# Fitting a minibinder to a bacterial GFA family protein

This site on a bacterial GFA family protein poses a mixed chemical problem. Aromatic and other nonpolar side chains lie among charges of both signs, beside glycine-rich loops with exposed backbone. A binder has to cover the oily surface while leaving the polar groups either a partner or access to water.

Target sequence: MRVSICHCLACQQRTGSAFGVQARFARERVTFFGTGTEFVRVGDSGGRATFRFCPTCGSTVYWEAEGIPGFVTVAVGAFADPGFMAPKVSVYEERRHAWAISPDLDIERWD

Starting binder, a three-helix design of 75 residues: QDFEEVLRKVQALSQRLSAMPDRSGEEQEEVKEEYIEYMRELLELVEEEDSEELWDQYFQAAYEFDKRLEELNQQ

The predicted pose of the binder on its target:
Amino acid sequence: MRVSICHCLACQQRTGSAFGVQARFARERVTFFGTGTEFVRVGDSGGRATFRFCPTCGSTVYWEAEGIPGFVTVAVGAFADPGFMAPKVSVYEERRHAWAISPDLDIERWD
Amino acid sequence: QDFEEVLRKVQALSQRLSAMPDRSGEEQEEVKEEYIEYMRELLELVEEEDSEELWDQYFQAAYEFDKRLEELNQQ
């Protein structure tokens, strides 16, 4: 399991927030139950991602992206757990809001 | 093939994106298809060893490819 912060504009739009926080799991290690609403998004890179939403509350739950085949990405907020694992890396830093995340945070940053 | 060989192939595809002229859609699709194939191969190799170092390299390679592709497609 690997947790990241992503500042890309698609993640900002998807969350309606300053950035997305997501955890990635190998597909065979995850089992999902129930039915969710599906949406296919083509990102800024042209890569496709298939999203699943909770039909009860409309929240993004997980998605599968072409660029990392064999993985399922889960929105950290879907765990509803303030003790969830901290992110290891912050990516697309060039699109980060200047006020987003502490400058003192000890995290690997990719731009 | 071992992890490093496949990783080099993925990295070469990212470099190939950097060298592409704008509006090279057919070539981009060809590179994306090869990239996906190599990433599946990388995943198998990383899962066998299951080391943090190899996972870091796997996700860095995925990020680099996505970043280069985005740069090519955004003027």
């Amino acid at each position: 399991m690997r947790v990241s912060i992503c500042h890309c504009l698609a993640c900002q739009q998807r969350t309606g927030s300053a950035f997305g926080v997501q955890a990635r799991f190998a597909r065979e290690r995850v089992t999902f139950f129930g039915t969710g609403t599906e949406f296919v998004r083509v990102g800024d890179s042209g890569g496709r991602a298939t999203f699943r939403f909770c039909p009860t509350c409309g929240s993004t739950v997980y998605w599968e992206a072409e660029g990392i085949p064999g993985f399922v990405t889960v929105a950290v907020g879907a765990f509803a757990d303030p003790g969830f694992m901290a992110p290891k890396v912050s990516v697309y830093e060039e699109r980060r809001h200047a006020w987003a995340i502490s400058p003192d945070l000890d995290i690997e940053r990719w731009d | 093939q071992d992890f490093e060989e496949v990783l080099r192939k993925v990295q070469a595809l990212s470099q190939r994106l950097s060298a592409m002229p704008d509006r090279s859609g057919e070539e981009q699709e060809e590179v994306k298809e090869e990239y996906i194939e190599y990433m599946r191969e990388l995943l198998e190799l990383v899962e066998e060893e299951d080391s943090e170092e190899l996972w870091d390299q796997y996700f860095q390679a995925a990020y680099e490819f996505d970043k280069r592709l985005e740069e090519l497609n955004q003027q």

All structures and shifts in binding here are computed, not measured. Each mutant changes the best binder so far, called the reference, and is compared with it.

## 1. Y58D and N73M

On binder helix 3, Tyr58 rests against target Phe71, and Asn73 hydrogen-bonds to the backbone of target Ser45. After Y58D and N73M, does binding go down?

Prediction: Yes, it goes down. The mutant cannot be placed reliably on the target, so its contacts are unknown. Putting a charge beside an aromatic ring could be costly, as could losing the hydrogen-bonding amide. The starting design remains the reference.

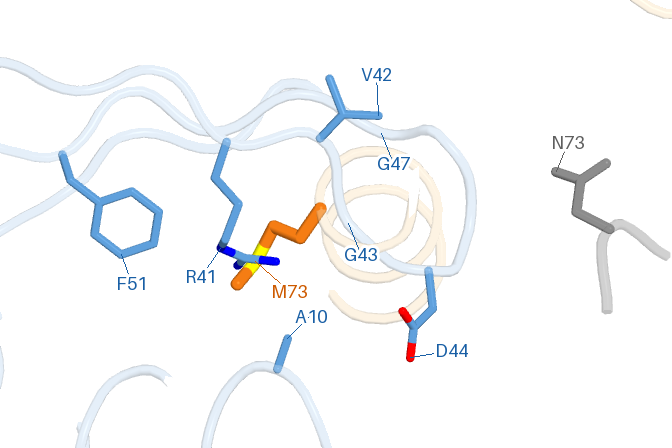
N73M, with the mutant laid onto the earlier design's pose, shows the old side chain in gray, the new in orange and target residues including Arg41, Val42 and Asp44 in blue. In every panel, a dashed line is a polar contact in that particular model; the description keeps to bonds found in a majority of the models.

## 2. G25R

Gly25, on binder helix 2, has no lasting contact with the target. Does binding survive G25R intact?

Prediction: Yes, essentially intact. The arginine finds no steady partner either, which probably explains the indifference. The change is not kept.

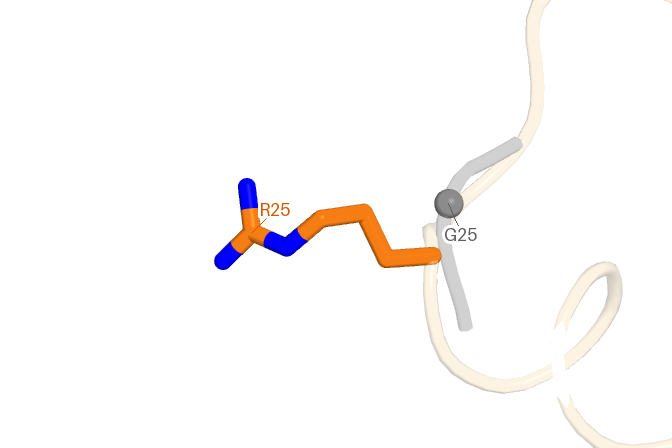
G25R is shown with no target residue near enough to draw.

## 3. F59I

Phe59, on binder helix 3, lies against target Arg2, Arg24 and Phe71. In which direction does F59I shift affinity?

Prediction: Neither direction; affinity is likely about unchanged. Binder Ile59 still meets target Arg2 and Phe71 and trades Arg24 for Ile68. Nearby, binder Ala62 also reaches target Ile68, while binder Leu43 leaves target Phe71. Repacking seems to make up for the missing ring. The reference stands.

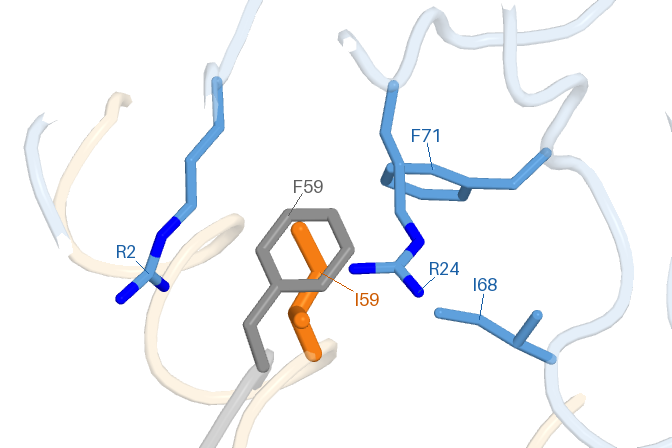
F59I is shown with target Arg2, Arg24, Ile68 and Phe71.

## 4. L69V and E70Q

Late in binder helix 3, Leu69 and Glu70 touch target Ser45. The glutamate also pairs with target Arg95 but presses against the like-charged Asp44. Can we make L69V and E70Q without losing binding?

Prediction: Yes, binding should hold steady. Binder Val69 has no stable contact, and Gln70 hydrogen-bonds to target Tyr92. Removing the charge removes both an attraction and a repulsion, which may roughly cancel. Neither change is kept.

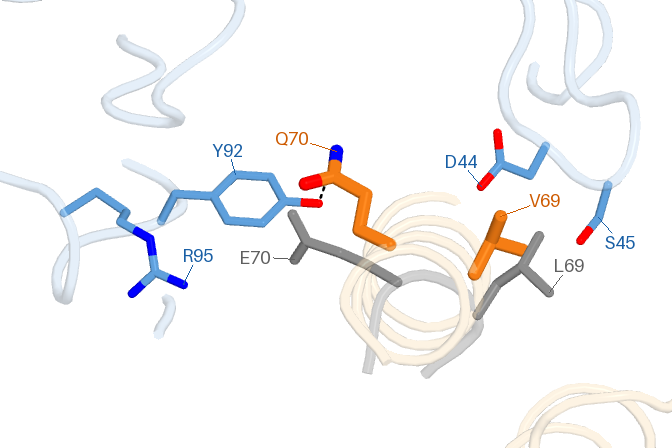
E70Q and L69V are shown with target Asp44, Ser45, Tyr92 and Arg95.

## 5. E52R and Q60Y

On binder helix 3, Glu52 forms a salt bridge with target Lys88, while Gln60 hydrogen-bonds to target Glu108 and touches Trp110. After E52R and Q60Y, does binding go down?

Prediction: No, it stays level. Binder Arg52 now faces the like charge of target Lys88, and binder Tyr60 retains only the contact with target Trp110. The lost polar pairings may be worth little where water competes for them. The reference stays.

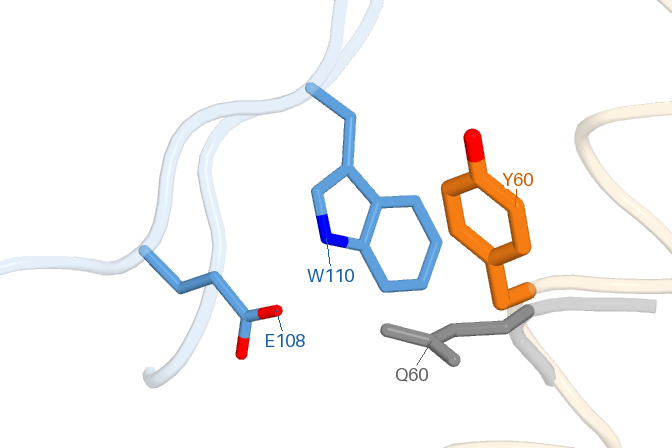
Q60Y is shown with target Glu108 and Trp110.

## 6. K32F and L43F

On binder helix 2, Lys32 only grazes target Gly46, and Leu43 leans on target Phe71. Does binding survive K32F and L43F intact?

Prediction: Yes, and it improves. Binder Phe32 settles against target Gly47 and Glu66, while binder Phe43 covers target Gly70 and Phe71. Glycine leaves its backbone open to a flat ring, a plausible source of the gain, though neither change can be credited alone. This mutant becomes the reference.

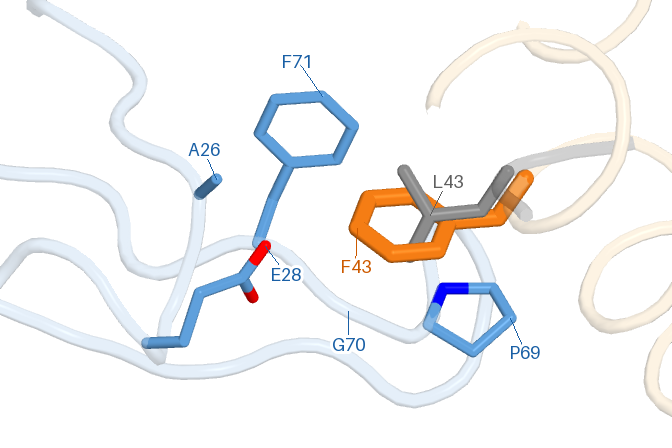
L43F is shown with target Ala26, Glu28, Pro69, Gly70 and Phe71.

## 7. L69M

Leu69, on binder helix 3, sits against target Ser45. In which direction does L69M shift affinity?

Prediction: Upward; affinity likely rises. Binder Met69 touches the same serine, and binder Asp66 regains a hydrogen bond to it that was lost in mutant 6. The flexible, unbranched methionine may fit this loop more comfortably. L69M is carried forward.

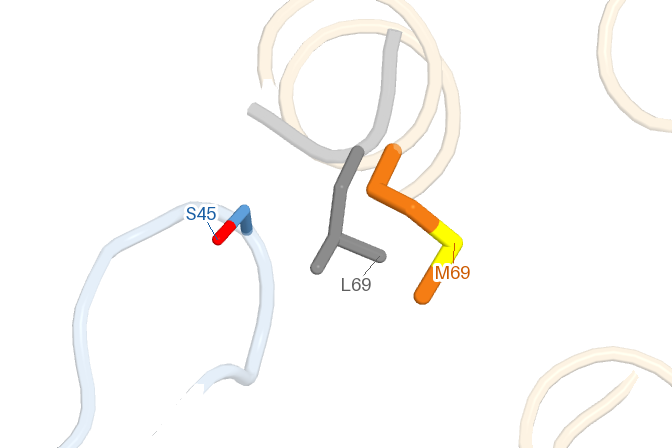
L69M is shown with target Ser45.

## 8. Y63L

Tyr63, on binder helix 3, contacts target Val91, Tyr92, Trp110 and Asp111, and hydrogen-bonds to the Tyr92 backbone. Can we make Y63L without losing binding?

Prediction: Yes, binding should hold steady. Binder Leu63 keeps only the packing against target Tyr92 and Trp110, suggesting that covering these rings matters more than the hydrogen bond. The reference keeps its tyrosine.

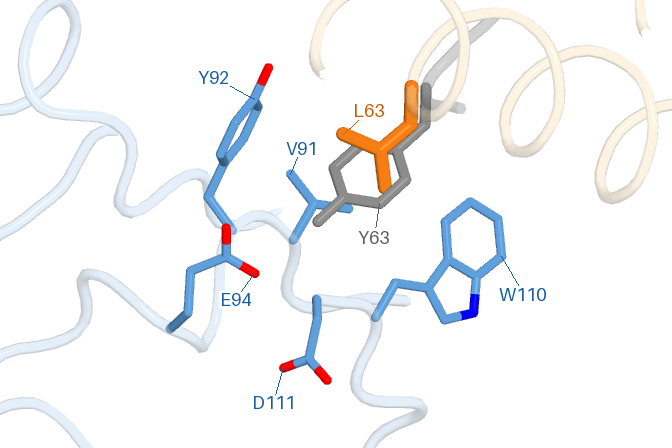
Y63L is shown with target Val91, Tyr92, Glu94, Trp110 and Asp111.

## 9. F32K and F43L

Binder Phe32 lies on target Gly47 and Glu66, and binder Phe43 now spans target Ala26, Gly70 and Phe71. After F32K and F43L restore the starting residues, does binding go down?

Prediction: Yes, it goes down sharply. Binder Lys32 has no steady partner, and Leu43 shifts to target Pro69. Binder Tyr35 and Met39 also lose their hold on target Gly67 and Pro69, respectively. Together, the two rings appear to seat helix 2 along this loop, and both stay in the reference.

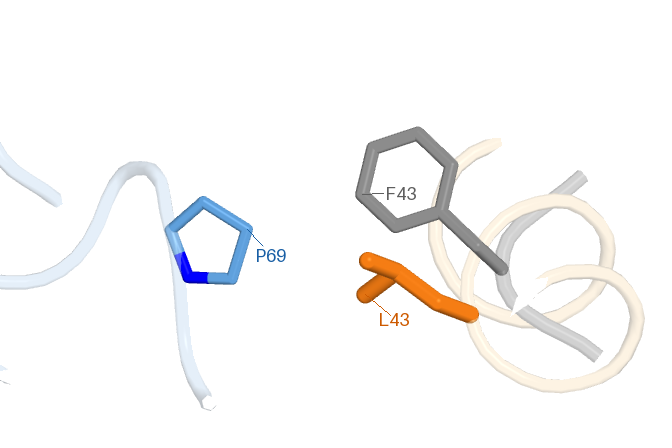
F43L is shown with target Pro69, the old binder laid onto the new pose.

## 10. M39F

Met39, midway along binder helix 2, rests on target Pro69. Does binding survive M39F intact?

Prediction: No, it weakens greatly. Binder Phe39 merely brushes target Gly67 and Pro69, and binder Phe43 loses target Ala26. A rigid ring probably cannot follow the surface as methionine does. The change is dropped.

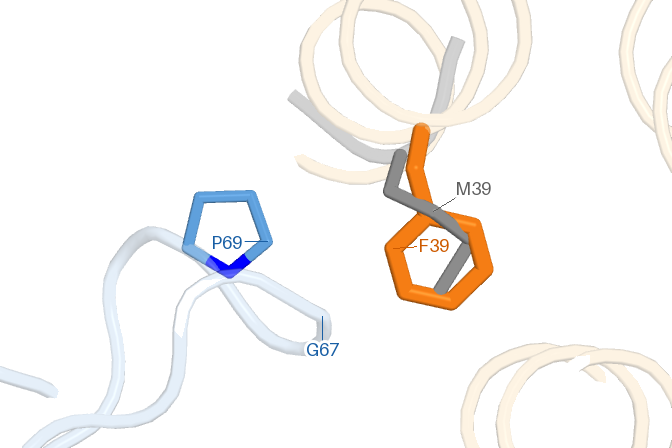
M39F is shown with target Gly67 and Pro69.

## 11. D56N, D66Y and E70D

On binder helix 3, Asp56 forms salt bridges with target Arg2 and Lys88, and Asp66 hydrogen-bonds to target Ser45 and Tyr92. Binder Glu70 pairs with target Arg95 while touching Asp44 and Ser45. In which direction do D56N, D66Y and E70D shift affinity?

Prediction: Downward; affinity likely drops. Binder Asn56 keeps just a hydrogen bond to target Arg2, Tyr66 turns to target Gly67, and Asp70 bonds to target Tyr92. The lost salt bridges are a plausible cost, but the bulky tyrosine could also contribute. None is kept.

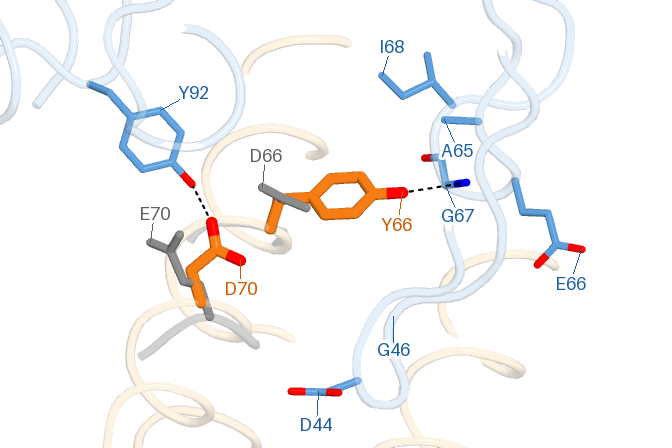
D66Y and E70D are shown with target residues including Asp44, Gly67 and Tyr92.

## 12. L45I and Y63H

Leu45, on binder helix 2, has no steady target contact. Binder Tyr63 lies among target Val91, Tyr92, Trp110 and Asp111. Can we make L45I and Y63H without losing binding?

Prediction: Yes, binding should improve. Binder His63 stays against target Tyr92 and Trp110 and hydrogen-bonds to the Asp111 backbone. A compact polar ring may suit this spot, although binder Ile45, still without a target partner, could help by adjusting the helix bundle. Both changes enter the reference.

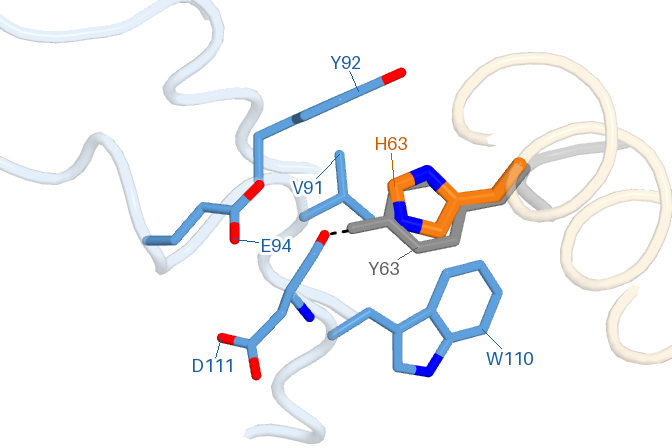
Y63H is shown with target Val91, Tyr92, Glu94, Trp110 and Asp111.

## 13. K9E, Q15R and W55T

Lys9 and Gln15, on binder helix 1, make no lasting target contact. Trp55, on binder helix 3, spreads over target Met1, Arg2, Arg24, Phe25 and Phe71. After K9E, Q15R and W55T, does binding go down?

Prediction: No, it goes up instead. Binder Thr55 only skims target Arg2 and Phe71, and the helix 1 residues remain unengaged. Binder Glu47 shifts its packing from target Glu28 to Ala26. The contacts do not clearly explain the gain. All three changes are carried forward.

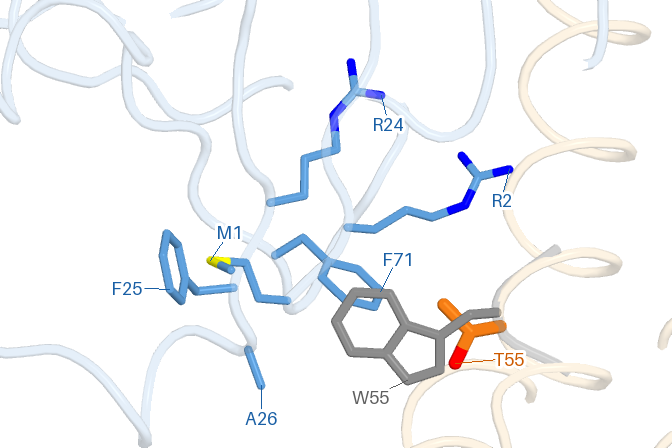
W55T is shown with target Met1, Arg2, Arg24, Phe25, Ala26 and Phe71.

## 14. E29R and Q60R

Glu29, on binder helix 2, has no regular target partner, and binder Gln60 touches target Trp110. Does binding survive E29R and Q60R intact?

Prediction: Yes, at about the same level. Binder Arg60 keeps that contact and adds a salt bridge to target Glu108, while binder Arg29 grazes target Ser45. Binder Asp66 loses its hydrogen bond to that serine, possibly offsetting any benefit. The reference stands.

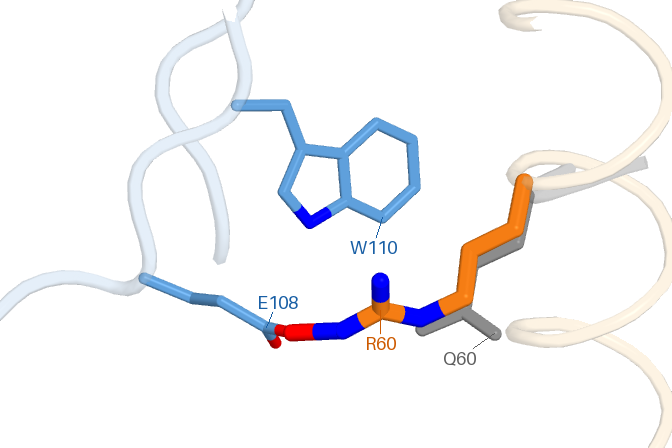
Q60R is shown with target Glu108 and Trp110.

## 15. S24D, E29R and I36V

Binder Ser24, in a loop, lacks steady target contact, as does binder Glu29. Ile36, on binder helix 2, lightly touches target Glu66 and Pro69. In which direction do S24D, E29R and I36V shift affinity?

Prediction: Neither direction; affinity is likely much the same. Binder Asp24 stays unengaged, binder Arg29 brushes target Ser45, and the valine keeps the isoleucine's faint contacts. These positions seem peripheral, and the changes are not kept.

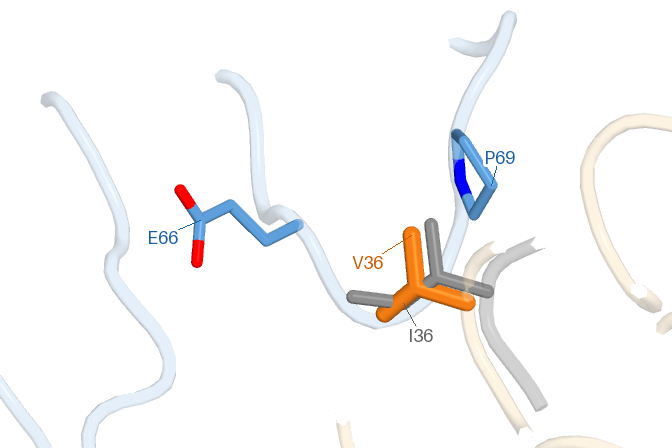
I36V is shown with target Glu66 and Pro69.

## 16. E47S and Q60R

Glu47, on binder helix 2, touches target Ala26 and pairs with target Arg29, close to the like charge of target Glu28. Binder Gln60 rests on target Trp110. Can we make E47S and Q60R without losing binding?

Prediction: Yes, binding should hold steady. Binder Ser47 hydrogen-bonds to target Glu28, and binder Arg60 again pairs with target Glu108 while touching Trp110. Losing one salt bridge may balance the new pairings and the eased repulsion. The reference is unchanged.

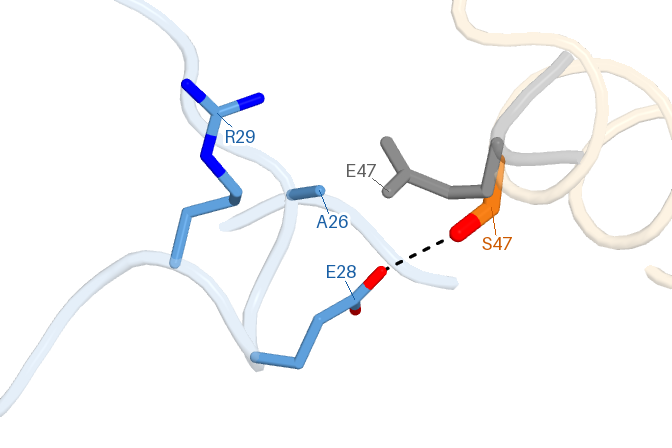
E47S is shown with target Ala26, Glu28 and Arg29.

## What this target wants from a binder

The best design is mutant 13, predicted to bind far better than the start, with a confidently modelled interface. It carries K9E, Q15R, K32F, L43F, L45I, W55T, Y63H and L69M.

Final sequence: QDFEEVLREVQALSRRLSAMPDRSGEEQEEVFEEYIEYMRELFEIVEEEDSEELTDQYFQAAHEFDKRMEELNQQ

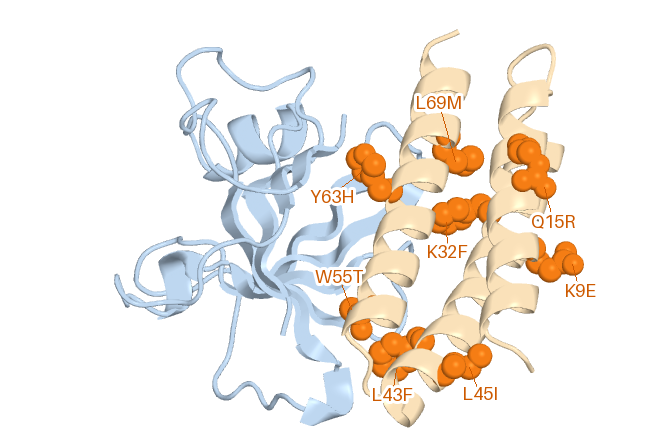
The whole final complex shows the target in pale blue and the binder in pale orange, with side chains that differ from the start as orange spheres.

On binder helix 2, the predictions favor phenylalanines at 32 and 43, taken as a pair, lying against the target's glycine-bearing surfaces and Phe71. Between them, binder Tyr35 bonds to the backbone of target Gly67, and a flexible Met39 fits target Pro69.

On binder helix 3, they favor methionine at 69 against target Ser45. Binder Tyr58 and a nonpolar residue at 59 cover target Ile68 and Phe71. Binder position 63 suits a side chain that covers target Tyr92 and Trp110, with histidine favored in combination with L45I. Binder Asp56, facing target Arg2 and Lys88, and binder Asp66, linking target Ser45 and Tyr92, look worth keeping, though neither is tested alone.

The predictions show no need for a large ring at binder position 55, and no clear gain from the charge changes tried at 25, 29, 47, 52, 60 and 70. They argue against phenylalanine at 39, giving up the 32 and 43 rings together, combining Y58D with N73M, and replacing the acidic residues at 56, 66 and 70 all at once.